The site on this N-acetyltransferase from Muribaculaceae is a stretch of beta strands and adjoining loops where nonpolar side chains lie among amides and charged groups. A binder has to cover the greasy parts without stranding their polar neighbours away from water and hydrogen-bond partners.

Target sequence: MIIQEQKWANHTRILIVDEYASVQLEIFDKPQFGSLNITAFIYNLWTDPDHRRKGYAKRMLAAAEREAASHGQSSVFLDWNLKDTPQAIREWYMRNGYAEVGFNSTGDYSRLKKELNTTKR

Starting nanobody (VHH) sequence: QVQLVESVGGLVQPGDSLRLSCAASGPYIGHYSLAWFRQVPGKEREFVSHIIRDGSTLYADSVEGRFTISRDSAKRTVYLQMNTLAPEDTAAYYCAAALLNYLSSNIERFVNSWGQGTLVTVSS

Predicted structure:
Amino acid sequence: MIIQEQKWANHTRILIVDEYASVQLEIFDKPQFGSLNITAFIYNLWTDPDHRRKGYAKRMLAAAEREAASHGQSSVFLDWNLKDTPQAIREWYMRNGYAEVGFNSTGDYSRLKKELNTTKR
Amino acid sequence: QVQLVESVGGLVQPGDSLRLSCAASGPYIGHYSLAWFRQVPGKEREFVSHIIRDGSTLYADSVEGRFTISRDSAKRTVYLQMNTLAPEDTAAYYCAAALLNYLSSNIERFVNSWGQGTLVTVSS
């Protein structure tokens, strides 16, 4: 597993890449405008089609969550496409501690949030 | 760290063809989708073409039917075949890499690495 940090003017991007999976994490220097106060966003979770259902996606998601926690984040957000994604994927996120908190501006995506447990700090 | 190096561009005449290449290197480079962008002097950088891991492609309306994006079997080189070039195609052309596996004309916000750019001039 390779973890690469990229510094940008207003945010930090963390790339997490493995043989069969990848994910990106965005950490914003300041809260994004909106009632949700977003500072950490997970996107582009991907698993090699020939290696699905082998826990690679869960490991990538957990890695992104640990990186967010190590950067002082108490929660993470992601968007889930309502049109093209099976209900089993929604249930999978729920089993991994995500909850629906709204929609994106166009309503095409459900916005999910997970509270990160950092009590061992 | 993904690194991208474009081939030398050129000065061509209207109606000519030109092929650009971009050498992509770095760990797990085959997971990255690759794209071409261009920037006309004094204007914003614009999307040209995108190729994802499965070989699927997307083109800007302005180049569709004239330009072809392709990638070698080792996934280390992306090409842009530019046919029927016109003066409006004059720009600096940039290779780009991003960790996403869907076609998007809005890929720019997800770009992780840029090439240095190469100038293509189509004389009038």

All structures and outcomes here are computed estimates, and none has been checked by experiment. Numbering runs sequentially along each chain, without an antibody scheme. The starting design, which meets the target mainly through CDR1 and CDR3, is the first baseline, and each candidate is made from and compared with the best design so far.

L99K, in CDR3, ranks far worse. The binder's Leu99 lies against target Leu15, Val17 and Gln24, while its backbone hydrogen-bonds to Gln24 and Asn44. With lysine, the nanobody cannot be placed reliably. A likely reason is that a long, charged side chain fits poorly where a compact, branched hydrocarbon sits.

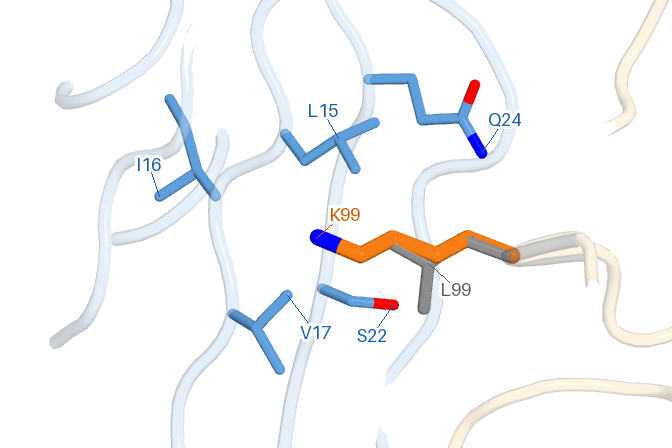
L99K is laid onto the baseline pose, with the old side chain gray, the new one orange and target Leu15, Ile16, Val17, Ser22 and Gln24 blue. In every panel, a dashed line is a polar contact in that particular model; the text counts only contacts that most of the models share.

F110I, further along CDR3, underperforms in silico. The binder's Phe110 rests on target Tyr43, whereas isoleucine only grazes Tyr43 and Arg13. A new hydrogen bond from framework Gln1 to target Gln4 does not compensate. The flat ring probably offers the tyrosine a surface that the shorter isoleucine cannot.

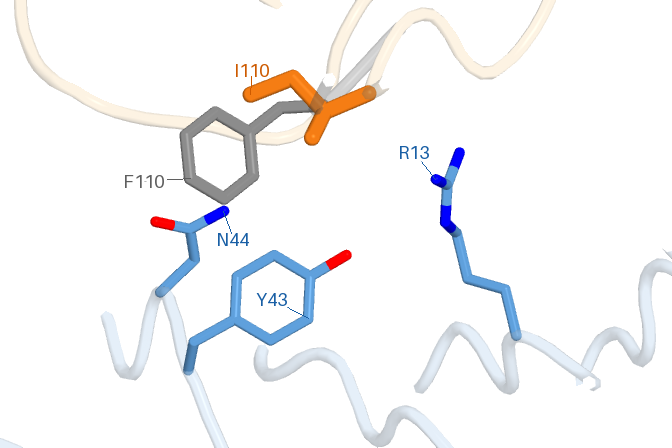
F110I is shown with target Arg13, Tyr43 and Asn44.

With L99H and V111I together in CDR3, the modelled interaction gets much weaker. In the baseline, Leu99 covers the target's nonpolar strand residues and the Val111 backbone hydrogen-bonds to target Arg13. The candidate has no dependable binding geometry. A polar ring against target Leu15 and Val17 is a plausible cause, but the two replacements cannot be separated.

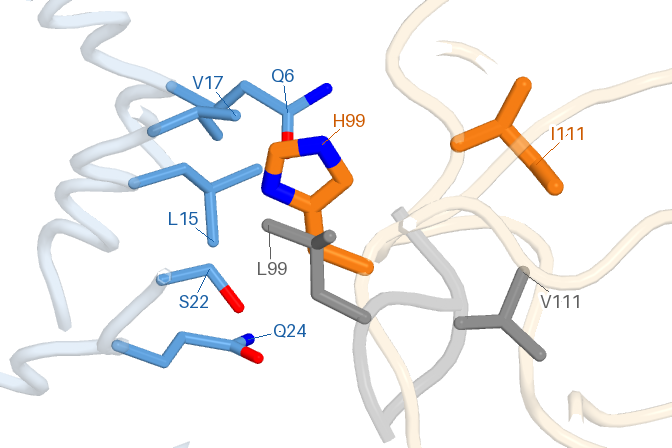
L99H and V111I are shown with target Gln6, Leu15, Val17, Ser22 and Gln24.

The CDR3 replacement N101Q is predicted to boost binding and enters the baseline. Both amides lie against target Trp46, so the differences appear nearby. Binder Leu99 adds contact with target Ser22, binder Leu100 settles against Asn44, and binder Asn112 gains a hydrogen bond to Gln6, while the Leu99 backbone loses its bond to Asn44. Glutamine's extra methylene may let the loop sit more comfortably while still reaching the tryptophan.

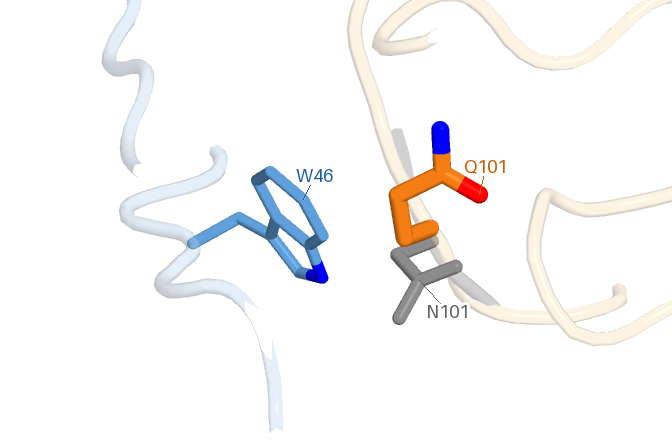
N101Q is shown beside target Trp46.

R53P, in CDR2, ranks better and is carried forward. The binder's Arg53 leans on target Trp46 and forms a salt bridge with Asp48, whereas proline makes no lasting contact. Elsewhere, binder Tyr32 meets target Leu15, Gln101 hydrogen-bonds to target Ser22, and the Leu99 backbone regains target Asn44 as Leu100 eases off it. The salt bridge may be worth less than the seating of the other loops once arginine is gone.

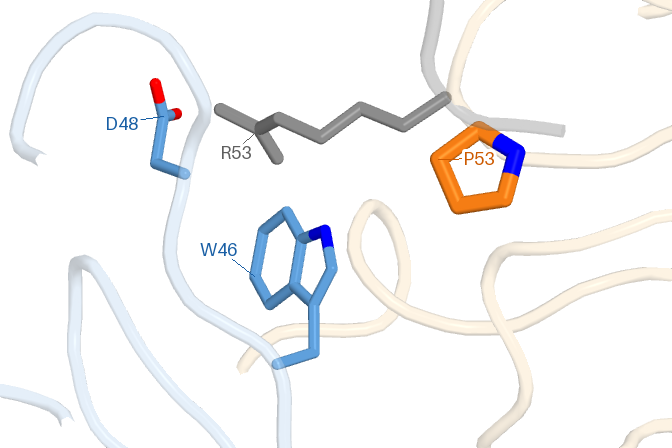
R53P is shown with target Trp46 and Asp48.

L99M, in CDR3, is predicted to diminish binding sharply. The baseline leucine now fits against target Leu15, Val17, Ser22 and Gln24, and methionine yields no trustworthy arrangement of the complex. Since methionine is also nonpolar and similar in volume, leucine's branched shape appears to matter as well as its greasiness.

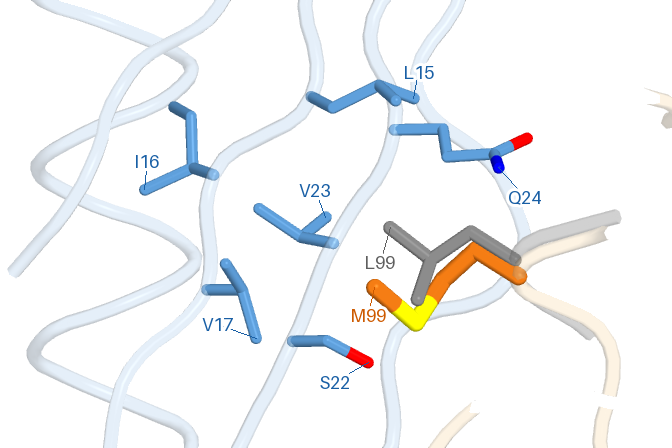
L99M is shown with target Leu15, Ile16, Val17, Ser22, Val23 and Gln24.

Next door in CDR3, L100I ranks about the same, and the baseline keeps leucine. Isoleucine sits against target Asn44, which Leu100 only brushes. However, binder Tyr32 leaves target Leu15, and the Leu99 backbone loses its bond to Asn44. These changes seem to offset one another.

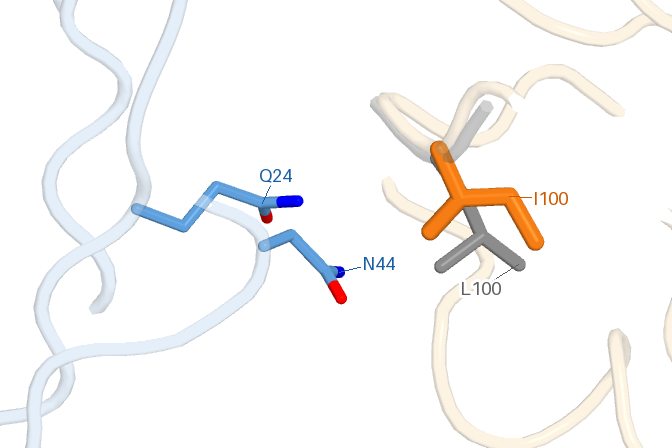
L100I is shown with target Gln24 and Asn44.

A candidate pairing G30R in CDR1 with Y102K in CDR3 outperforms the baseline in silico, and both replacements stay. Where glycine has no stable contact, Arg30 hydrogen-bonds to the backbone of target Glu19, and binder His31 now also presses against that residue. Lys102 gives up the tyrosine's hydrogen bond to target Asn44 and finds no regular partner. The binder also loses the Tyr32 contact with target Leu15 and the Leu99 backbone bond to Asn44. Arginine plausibly suits the acidic target loop, but neither replacement is tested alone.

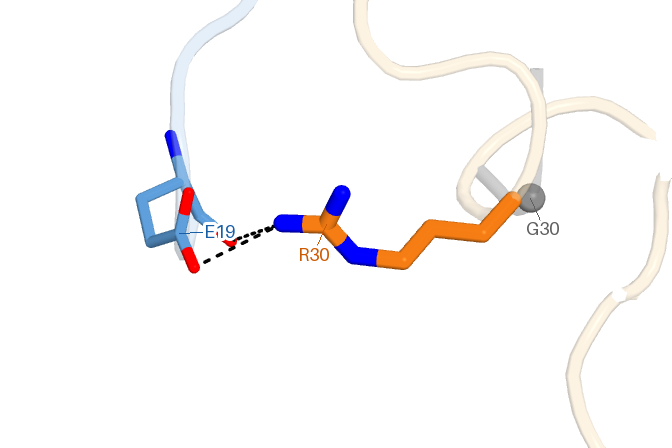
G30R is shown beside target Glu19.

P27W, in CDR1, leaves the modelled interaction essentially unchanged and is not adopted. Proline and tryptophan both rest on target Ile2. The much larger ring finds no additional partner, which suggests that extra bulk has little to offer here.

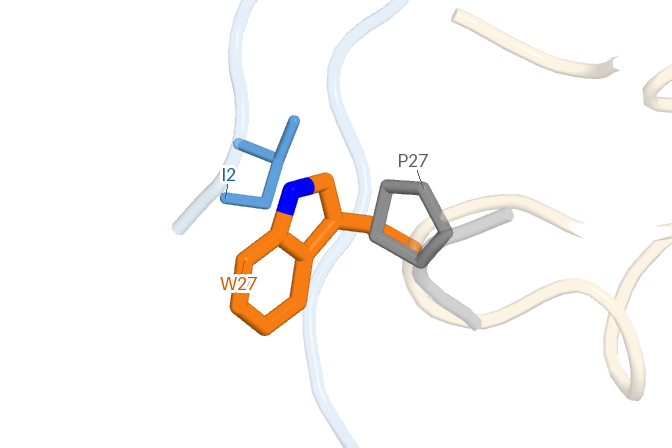
P27W is shown beside target Ile2.

Combining Y28H in CDR1 with R109K in CDR3 gives a candidate that ranks far worse. The binder's Tyr28 spans target Ile2, Val17, Asp18 and Glu19, and histidine drops Ile2. Lys109 keeps the backbone hydrogen bond to target Arg13 and no longer crowds its positive charge, but lacks the salt bridge that Arg109 makes with target Glu26. Binder His31 also leaves target Val17, and Leu99 loses both packing and backbone bonding to target Gln24. Either replacement could contribute to this wider loosening.

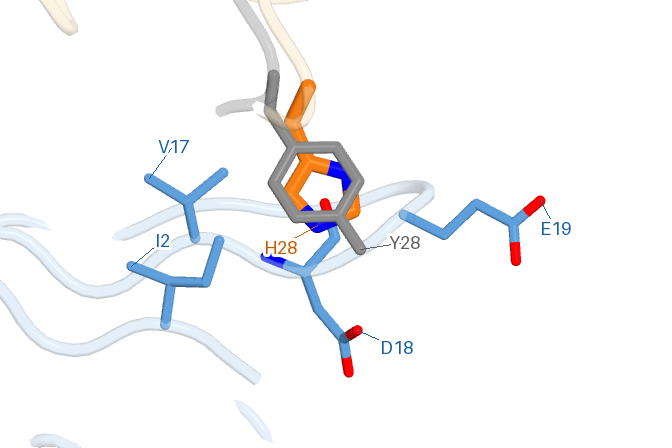
Y28H is shown with target Ile2, Val17, Asp18 and Glu19.

Y32M in CDR1 and N112S in CDR3 together underperform by a wide margin in silico. The binder's Tyr32 only skims target Gln4 and Leu15, whereas Asn112 lies on Leu15 and hydrogen-bonds to target Gln6 through both backbone and side chain. The candidate's position on the target is uncertain. Serine may be too short to do the asparagine's job, although an effect of methionine cannot be excluded.

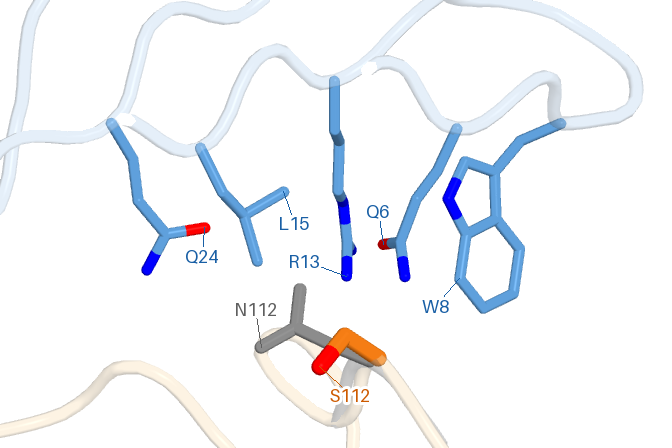
N112S is laid onto the baseline pose with target Gln6, Trp8, Arg13, Leu15 and Gln24.

With L99N in CDR3, the modelled interaction becomes far weaker. Asparagine keeps leucine's contact with target Leu15 and hydrogen-bonds to Ser22, but no longer covers Val17 or Gln24, and its backbone bond shifts from Gln24 to Asn44. Binder Tyr32 regains target Leu15, while Asn112 loses a hydrogen bond to target Gln6. A branched outline is apparently insufficient when the side chain is polar.

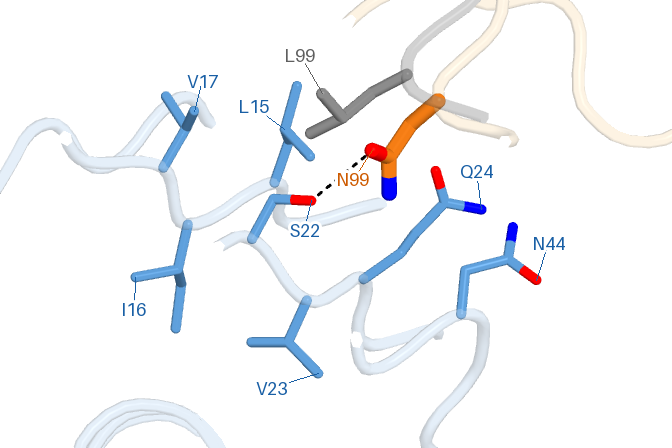
L99N is shown with target Leu15, Ile16, Val17, Ser22, Val23, Gln24 and Asn44.

H31R in CDR1, made alongside S113R in CDR3, is predicted to diminish binding greatly. The binder's His31 nestles among target Val17, Glu19 and Trp46 and hydrogen-bonds to the backbones of Asp18 and Glu19. Arginine retains only Trp46 and the Asp18 bond. Binder position 113 hardly reaches target Gln6 with either side chain. Binder Arg30 lets go of target Glu19, and Leu99 of target Gln24, despite new backbone bonds from CDR3 to target Arg13, Tyr43 and Asn44. Losing histidine's compact fit seems the likelier cause, though it is not isolated.

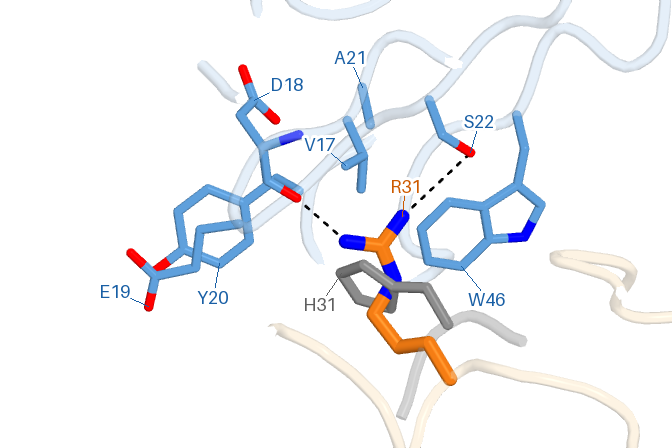
H31R is shown with target Val17, Asp18, Glu19, Tyr20, Ala21, Ser22 and Trp46.

Y28F, in CDR1, ranks level with the baseline, so tyrosine stays. Phenylalanine covers the same target residues, Ile2, Val17, Asp18 and Glu19, and binder Phe110 adds contact with target Asn44. The tyrosine hydroxyl therefore looks dispensable.

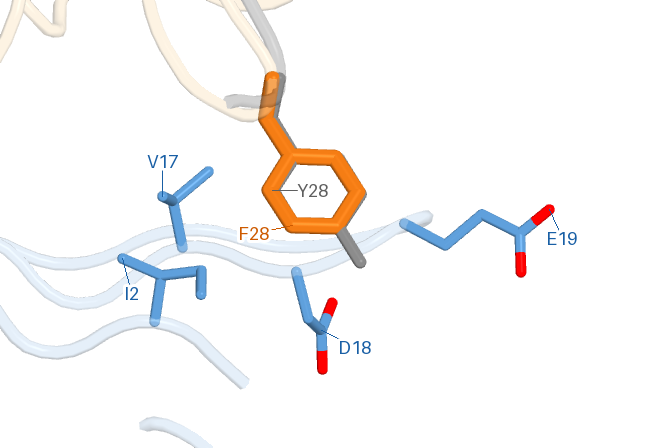
Y28F is shown with target Ile2, Val17, Asp18 and Glu19.

Y28H on its own ranks worse. Histidine again keeps target Val17, Asp18 and Glu19 but misses Ile2, and binder His31 loses Val17, although the Leu99 backbone regains target Asn44. The smaller, more polar ring probably covers this patch less well. The setback is milder than with R109K included, suggesting that the lysine adds a cost in that pair.

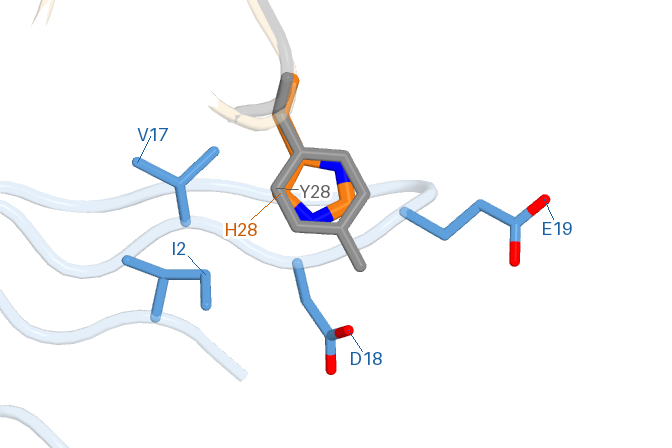
The single replacement Y28H is shown with target Ile2, Val17, Asp18 and Glu19.

At the same CDR1 position, Y28Q underperforms heavily in silico. Tyrosine's broad contact across target Ile2, Val17, Asp18 and Glu19 shrinks to a glancing touch on Glu19. Together with phenylalanine and histidine, this points to a need for a broad, largely nonpolar ring, which a flexible amide cannot supply.

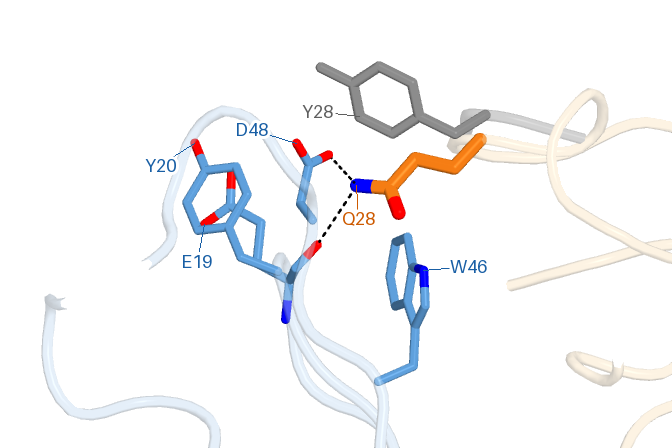
Y28Q is shown with the old binder laid onto the new pose, near target Glu19, Tyr20, Trp46 and Asp48.

The best design overall carries G30R, R53P, N101Q and Y102K. It ranks far better than the start, and its interface is predicted with confidence.

Final sequence: QVQLVESVGGLVQPGDSLRLSCAASGPYIRHYSLAWFRQVPGKEREFVSHIIPDGSTLYADSVEGRFTISRDSAKRTVYLQMNTLAPEDTAAYYCAAALLQKLSSNIERFVNSWGQGTLVTVSS

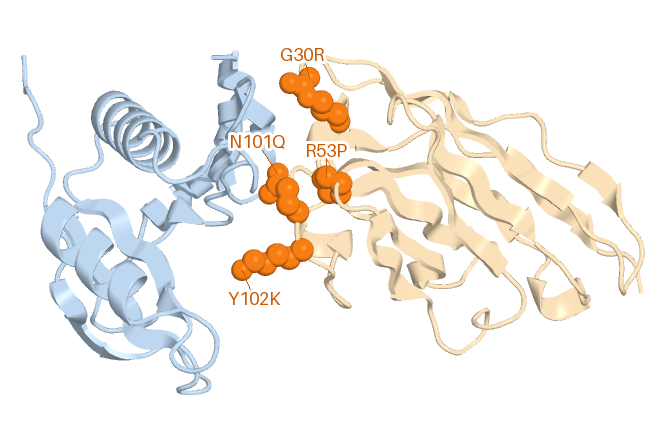
The whole final complex is shown with the target pale blue, the binder pale orange and the side chains that differ from the start as orange spheres.

The predictions favor a binder that covers the target's nonpolar strand residues with closely fitting shapes: leucine at position 99 over target Leu15 and Val17, tyrosine or phenylalanine at 28 over target Ile2 and Val17, and phenylalanine at 110 against target Tyr43. They prefer glutamine to asparagine at 101, beside target Trp46, and proline to arginine at 53, even at the price of a salt bridge. Paired replacements give less certain support to the binder's polar contacts, with Arg30 and His31 bonding to the backbone around target Glu19, Arg109 pairing with target Glu26, and Asn112 bonding to target Gln6. Tryptophan at binder position 27 and isoleucine at 100 are tolerated but bring no predicted gain. The changes to avoid are charge, polarity or an unbranched chain at 99, a smaller polar side chain at 28, and loss of the ring at 110.